The target is an IclR family transcriptional regulator domain-containing protein from Microbacteriaceae, and the sequence may cover just one domain. The site spans two helices and the neighboring strand and loop residues, combining arginines, exposed backbone and hydrophobic patches.

Target sequence: MPRPLRRPGHGPAVDPDDQPGGGRGPLHATGVGRALLAGRDEEWLRRWFSTPRDRETVHTVIDEAELRAEIERTRARGYATTREQMTLGNVSVAVALPHVGGLPPIAVGLVVHLERVAGAEAERRLSALVVQSAREIHAAIREP

Starting nanobody, numbered sequentially rather than by an antibody scheme: EVQLVESGGGLVQAGGSLRLSCVASGIDISDHYMAWYRQPPGNERDWVATIFGGSTYYADSVKGRFTVSRDNAKNTLYLQMNSLEPEDTATYYCWDLWYQIWGQGTLVTVSS

Predicted starting complex, target first:
């Protein structure tokens, strides 16, 4: 079974995992990871949750019920966020792309320092920027 | 001009059904992340359901009763609402992530 995700340089994240719970990077602790989790069906999530998640920082959410609440929030608003989940002081915002045939699931995100996201308005502006970037990338990937 | 227009709301007795439509113009919604929200009188908008690619997701309060779907040929998003309860009374809004636009909403009133 192939492990498809390679994060190409510092570009968009591609989901490497066609083995749920298979020791990928910390899907629960990154914005792109959470965006990809939100796109998975219940059977896949159940298998993924069957293995433990690493605590990357003191703030990292590893509890299944809490992560499912994060997944639901992401599904409701269309974007994922993390605050200090992978690295202290970092905030991430990410969006999963619509499916493109022949490609694994992809998400696009930004990581910024806490100071740059000082409230709901700043988060909304960042999410809008990430959504616009994701739309442009998706259009480019679909065109031959 | 990009628009989303909801329709199909109305007055229905508890236990009844309605199908809401959201017709998109100016864009092709086939692969878009789209959602239904509702705003009960005097309350904030609550998420109801999302469609993304071929996947659908639902708020716990509507699971098993509501179904979101999309007809690409008609460029239309649907919300089939069954077993309606008075708590489902709200203005229902269609939302598209890619263009970050809302429809004007359609009112659903469920009488006891």
């Amino acid at each position: 079974m192939p492990r498809p995700l390679r994060r190409p340089g510092h570009g968009p994240a591609v989901d490497p995992d066609d083995q749920p719970g298979g020791g990928r990077g910390p899907l629960h602790a990154t914005g792109v990871g959470r965006a990809l989790l939100a796109g998975r069906d219940e059977e896949w999530l159940r298998r993924w949750f069957s293995t433990p998640r690493d605590r990357e920082t003191v703030h990292t959410v590893i509890d299944e019920a809490e992560l499912r609440a994060e997944i639901e929030r992401t599904r409701a608003r269309g974007y994922a966020t993390t605050r200090e989940q992978m690295t202290l002081g970092n905030v991430s915002v990410a969006v999963a792309l619509p499916h493109v045939g022949g490609l694994p699931p992809i998400a696009v995100g930004l990581v910024v320092h806490l100071e740059r996201v000082a409230g709901a308005e700043a988060e909304r502006r960042l999410s809008a920027l990430v959504v616009q970037s994701a739309r442009e990338i998706h259009a480019a990937i679909r065109e031959p | 001009e990009v628009q989303l227009v909801e329709s199909g709301g109305g007055l229905v007795q508890a236990g009844g059904s309605l199908r809401l439509s959201c017709v998109a113009s100016g864009i092709d919604i086939s692969d878009h992340y789209m959602a239904w929200y509702r705003q009960p009188p005097g309350n904030e908008r609550d998420w109801v359901a999302t469609i993304f690619g071929g996947s659908t997701y639902y708020a716990d309060s509507v699971k098993g009763r509501f179904t979101v779907s999309r007809d690409n040929a008609k460029n239309t998003l649907y919300l089939q609402m069954n077993s309606l309860e008075p708590e489902d009374t709200a203005t229902y809004y269609c939302w598209d992530l890619w263009y970050q636009i809302w429809g004007q909403g359609t009112l659903v009133t469920v009488s006891s």

All structures and effects on binding here are computed predictions, not measurements. Each trial is compared with the incumbent, the best design so far, which is initially the starting nanobody.

Problem: Evaluate Tyr33Arg: is the predicted binder better, worse or equivalent?

Solution: Worse. Tyr33 in CDR1 lies against target Arg75 and Gly78 and hydrogen-bonds to their backbone. With arginine, no reliable pose emerges, suggesting that a flexible, charged chain cannot replace the ring in this setting.

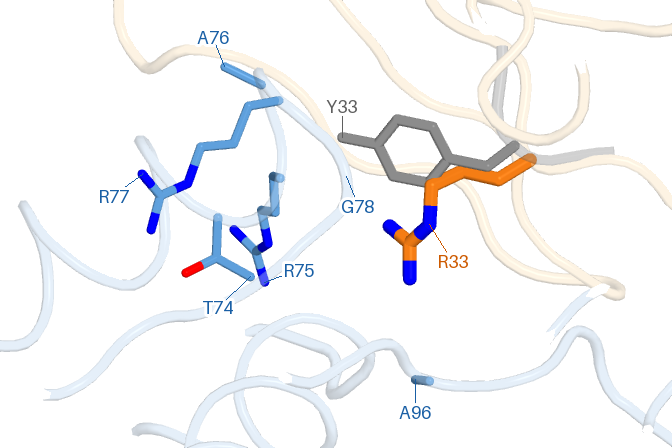
Tyr33Arg near target Arg75 and Gly78, with the old side chain gray, the new one orange and target residues blue. Dashes in these pictures mark polar contacts in a single prediction; the description keeps to bonds found in a majority of the models.

Problem: Following Phe52Glu/Ser55Thr/Trp98Phe, how does predicted binding compare with the incumbent's?

Solution: It is far worse, and the pose is uncertain. Phe52 in CDR2 rests on target Ala96, Leu97 and Pro98, while Ser55 has no steady contact. Trp98 in CDR3 reaches from target Val95 and Pro98 to Arg135 and His138. Adding charge and shrinking a ring may both weaken this packing.

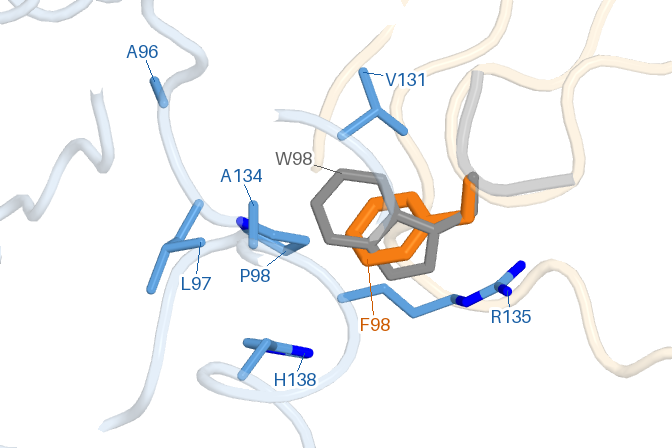
Trp98Phe near target Pro98, Arg135 and His138, with the variant laid onto the earlier pose.

Problem: Does Asp31Asn/Thr50Leu/Phe52Leu leave predicted binding intact?

Solution: No, it impairs it severely, leaving no dependable pose. Asp31 in CDR1 only grazes the target, but Thr50 in CDR2 hydrogen-bonds to the backbone of target Arg75. Leucines supply neither that hydroxyl nor Phe52's flat ring, and either loss could matter.

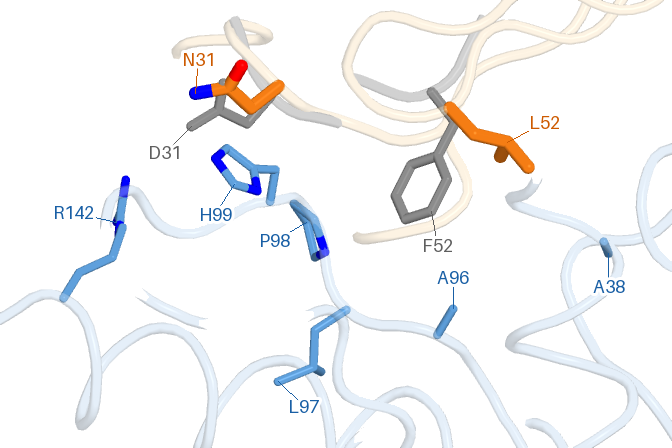
Phe52Leu and Asp31Asn near target Ala96, Pro98 and Arg142, with the variant laid onto the earlier pose.

Problem: Tell me whether Asp31Met/Phe52Val/Tyr57Ser is expected to gain or lose affinity.

Solution: It is expected to lose affinity, and its placement is unresolved. Tyr57 in CDR2 leans on target Arg75 and hydrogen-bonds to the backbone of target Ala38. Serine and valine probably fall short of surfaces the two rings cover, though no single mutation can be blamed.

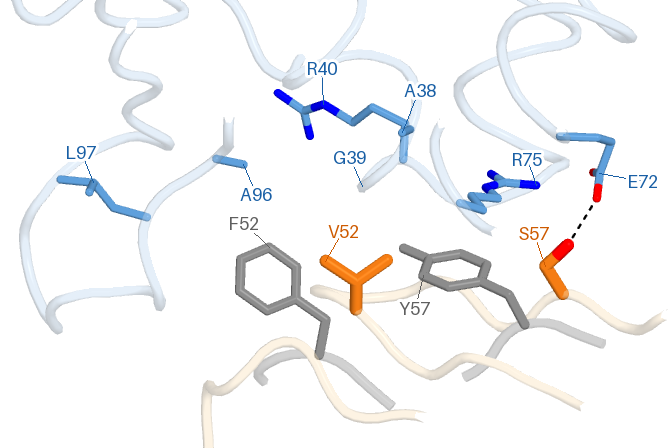
Tyr57Ser and Phe52Val near target Ala38, Arg75 and Ala96.

Problem: Would Trp98Tyr/Tyr99Asp/Gln100Met be predicted to bind less well than the incumbent?

Solution: Yes, less well, with no clear pose. In the incumbent's CDR3, Trp98 and Tyr99 both contact target Arg135, and Gln100 meets target Ala128 and Val131. Losing tryptophan's broad ring is a plausible cause, but the three effects cannot be separated.

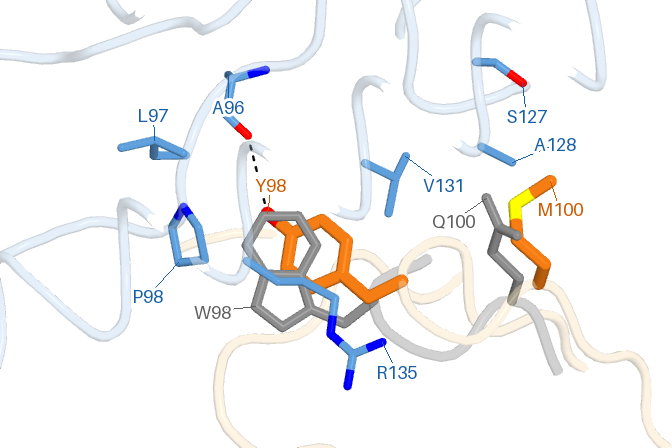
Trp98Tyr and Gln100Met near target Pro98, Ala128, Val131 and Arg135.

Problem: Is Trp95Asp/Tyr99His/Gln100Arg predicted to improve binding, or is it a liability?

Solution: It is a major liability, and the binder cannot be placed reliably. Trp95 in CDR3 packs against target Arg77, and aspartate offers a complementary charge but much less surface. Histidine shrinks the ring beside target Arg135, while arginine brings charge toward the nonpolar target Ala128 and Val131. Any of these may contribute.

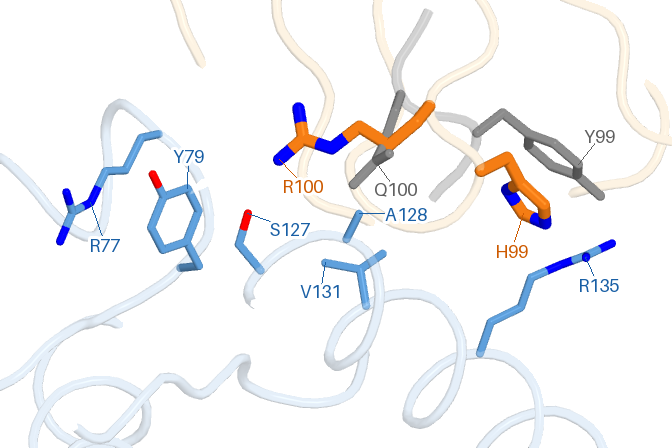
Gln100Arg and Tyr99His near target Ala128, Val131 and Arg135.

Problem: Evaluate Leu97His: a better, worse or equivalent binder in the prediction?

Solution: A worse binder. Leu97 in CDR3 sits against target Gly78 and Val131, whereas histidine yields no trustworthy pose. This patch probably favors a hydrophobic side chain over a polar ring.

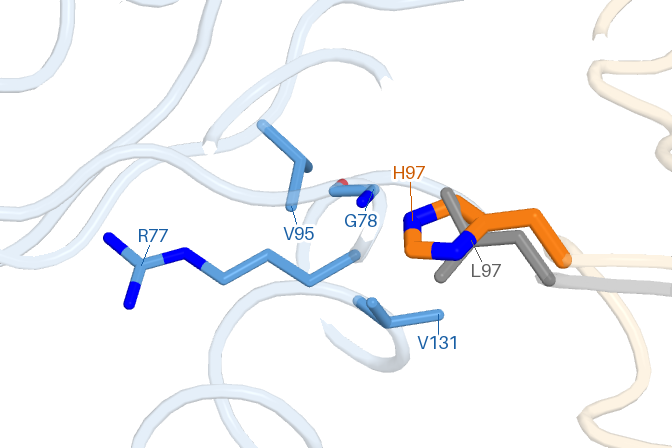
Leu97His near target Gly78, Val95 and Val131.

Problem: After Phe52Trp/Ser55Tyr/Leu97Lys, how does modelled binding compare with the incumbent's?

Solution: It is much worse, with the pose in doubt. Lysine replaces the leucine against target Gly78 and Val131 with a charge that would be costly to bury. The two bulkier CDR2 residues might also crowd the interface.

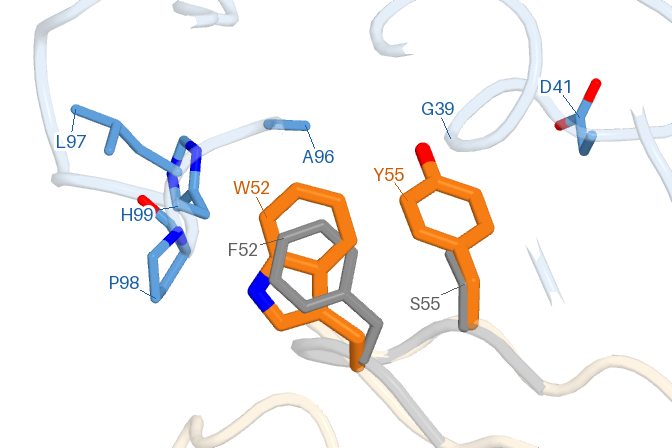
Phe52Trp and Ser55Tyr near target Ala96, Leu97 and Pro98, with the variant laid onto the earlier pose.

Problem: Does Tyr57Leu preserve computed binding?

Solution: No, it impairs it, and no firm pose remains. Leucine lacks both the ring that lies on target Arg75 and a hydroxyl to reach the backbone of target Ala38. Hydrophobicity alone seems insufficient here.

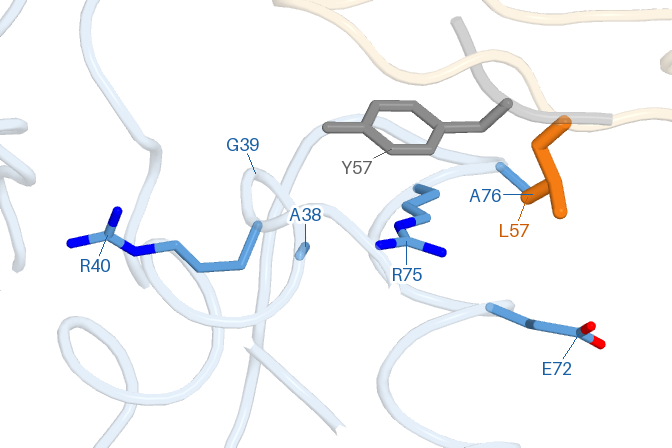
Tyr57Leu near target Ala38, Arg75 and Ala76.

Problem: Tell me whether Tyr33Arg/Leu97Phe/Tyr99Asp gains or loses predicted affinity.

Solution: It gains a great deal and becomes the incumbent, carrying all three mutations forward. Phe97 keeps leucine's contacts with target Gly78 and Val131 and extends to Tyr79 and Val95. Asp99 trades packing on target Arg135 for a salt bridge. Arg33 still touches target Gly78 and hydrogen-bonds to the Arg75 backbone.

The pose shifts as well. Binder Thr50 moves its hydrogen bond from the backbone of target Arg75 to that of Ala76, which binder Tyr57 now touches too. Binder Tyr37 loses its bond to target Ala76, and binder Phe52 leaves target Ala96. Since Tyr33Arg alone is unfavorable, its effect appears to depend on the accompanying mutations.

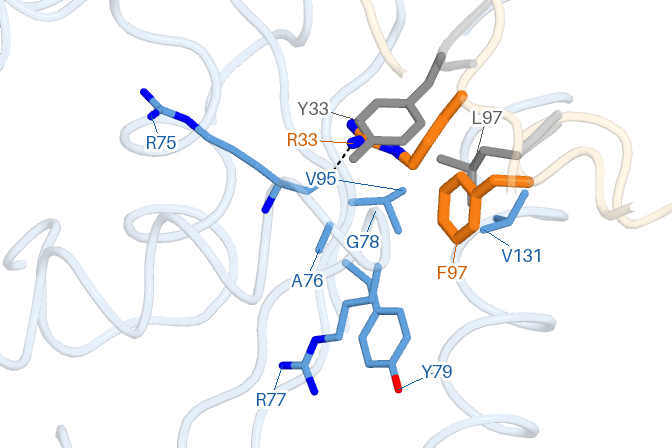
Tyr33Arg and Leu97Phe near target Arg75, Gly78, Tyr79, Val95 and Val131.

Problem: Would Gly53Asp/Phe97Leu/Asp99Tyr be expected to bind less well than the incumbent?

Solution: Yes, far less well. Leu97 no longer reaches target Tyr79 or Val95, and Tyr99 only brushes target Arg135. The pose moves, and binder Arg33 and Thr50 lose their hydrogen bonds to the target backbone. Asp53 in CDR2 gains a bond to the backbone of target His99, and binder Asp31 pairs with target Arg142, but these additions apparently do not compensate.

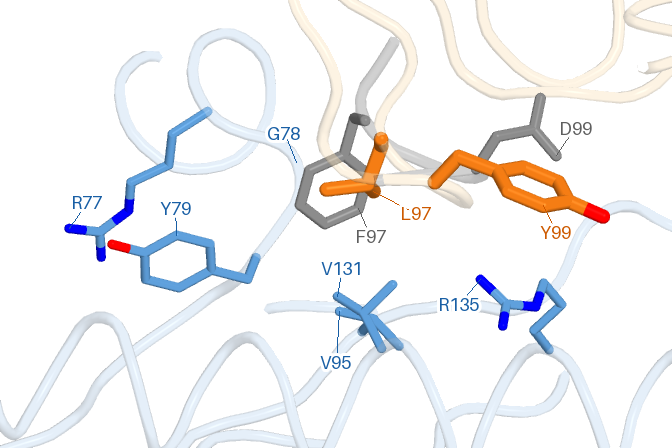
Phe97Leu and Asp99Tyr near target Tyr79, Val95, Val131 and Arg135.

Problem: Does His32Lys improve modelled binding, or is it a liability?

Solution: It improves binding in the model, and Lys32 joins the incumbent. Neither side chain at this CDR1 position touches the target steadily, so the contacts do not explain the gain.

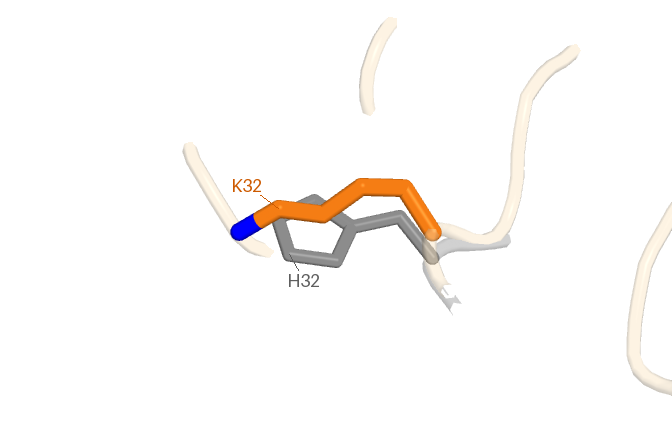
His32Lys, with no target residue close enough to be drawn.

Problem: Evaluate Arg33Tyr: is the binder computed to be better, worse or equivalent?

Solution: Far worse. Arg33 hydrogen-bonds to the backbone of target Arg75 and rests on Gly78, while restoring tyrosine leaves the pose unsettled. The preference seen in the first trial is reversed, perhaps because the shifted pose suits a long, flexible donor better than a rigid ring.

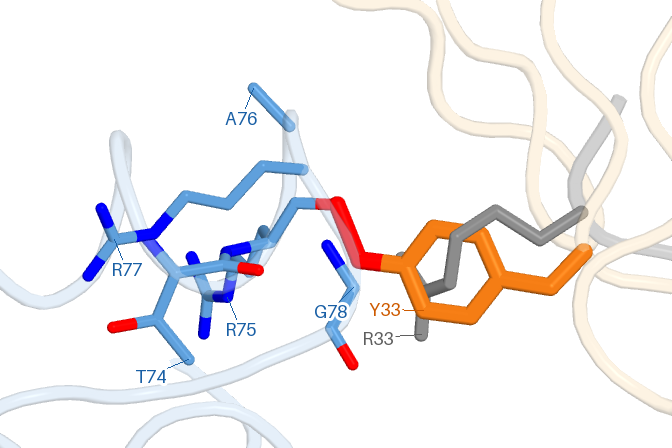
Arg33Tyr near target Arg75, Ala76 and Gly78.

Problem: Following Arg33Asp/Tyr57Ile/Phe97Leu, how does predicted binding compare?

Solution: It is far worse, with no credible pose. Aspartate cannot donate arginine's hydrogen bond to the target backbone, isoleucine removes the ring on target Arg75 and Ala76, and leucine offers the hydrophobic patch less surface. The damage may be shared.

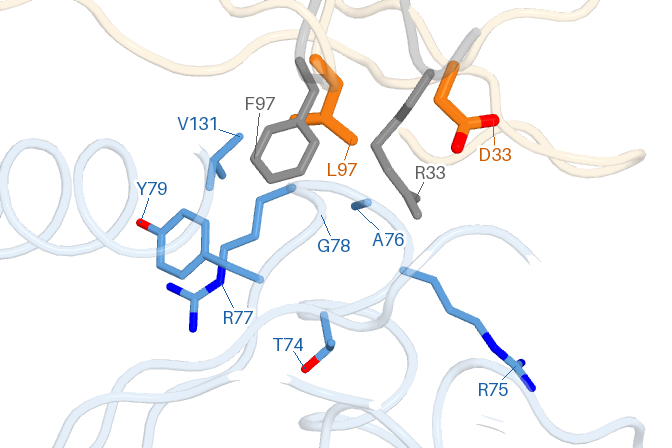
Phe97Leu and Arg33Asp near target Arg75, Gly78, Tyr79 and Val131, with the variant laid onto the earlier pose.

Problem: Does Arg33Gln/Gly54Ser/Asp99Tyr leave computed binding intact?

Solution: No, it impairs it greatly, and the pose is unreliable. Glutamine can donate hydrogen bonds but may be too short to reach the backbone of target Arg75. Gly54 in CDR2 has no steady contact, and Asp99 now only skims target Arg135, so contacts say little about those two mutations.

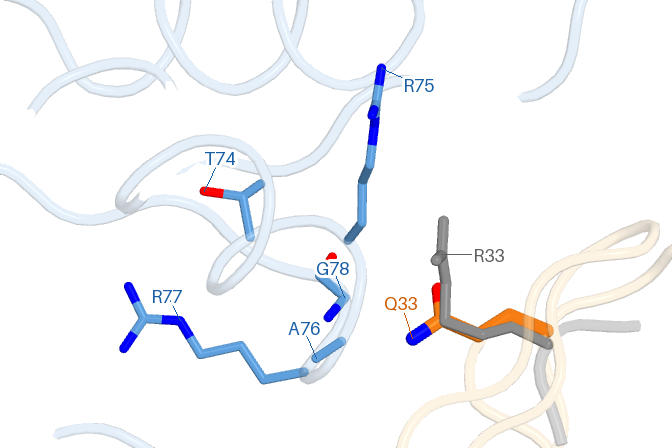
Arg33Gln near target Arg75, Ala76 and Gly78.

The best design overall carries His32Lys/Tyr33Arg/Leu97Phe/Tyr99Asp, has a confidently modelled interface, and is predicted to bind far better than the starting nanobody.

Final sequence: EVQLVESGGGLVQAGGSLRLSCVASGIDISDKRMAWYRQPPGNERDWVATIFGGSTYYADSVKGRFTVSRDNAKNTLYLQMNSLEPEDTATYYCWDFWDQIWGQGTLVTVSS

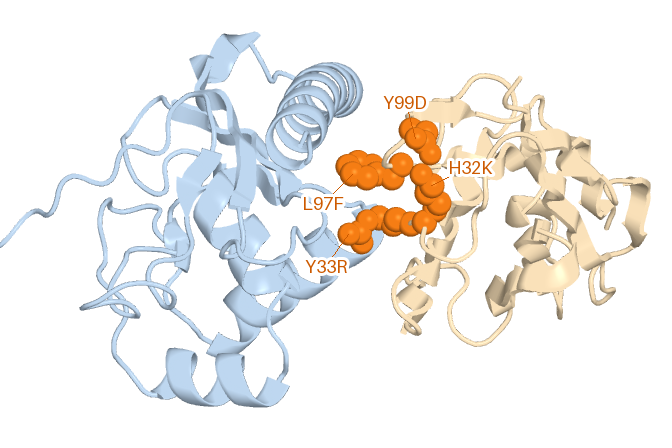
The final complex, with the target pale blue, the binder pale orange and side chains that differ from the start as orange spheres.

Against this target, the predictions favor a large hydrophobic ring at binder position 97, covering target Gly78, Tyr79, Val95 and Val131. Beside it, binder Trp98 spans target Pro98, Ala134, Arg135 and His138, its backbone hydrogen-bonded to Arg135, and binder Gln100 lies on target Ala128 and Val131. The target backbone at Arg75 and Ala76 takes hydrogen bonds from a long donor at binder position 33 and a small hydroxyl at 50, flanked by the rings of binder Trp47 and Tyr57. In the framework, binder Glu44 forms a salt bridge with target Arg124.

Arg33 is favored in the company of Phe97 and Asp99, although Asp99's salt bridge does not persist in the final model, and Lys32 helps without steady contact. The predictions advise against polar or charged residues at binder position 97, losing the ring at 57, and replacing Arg33 once its partners are present. Smaller residues at 95 and 98 also look risky, though they are tested only alongside other mutations.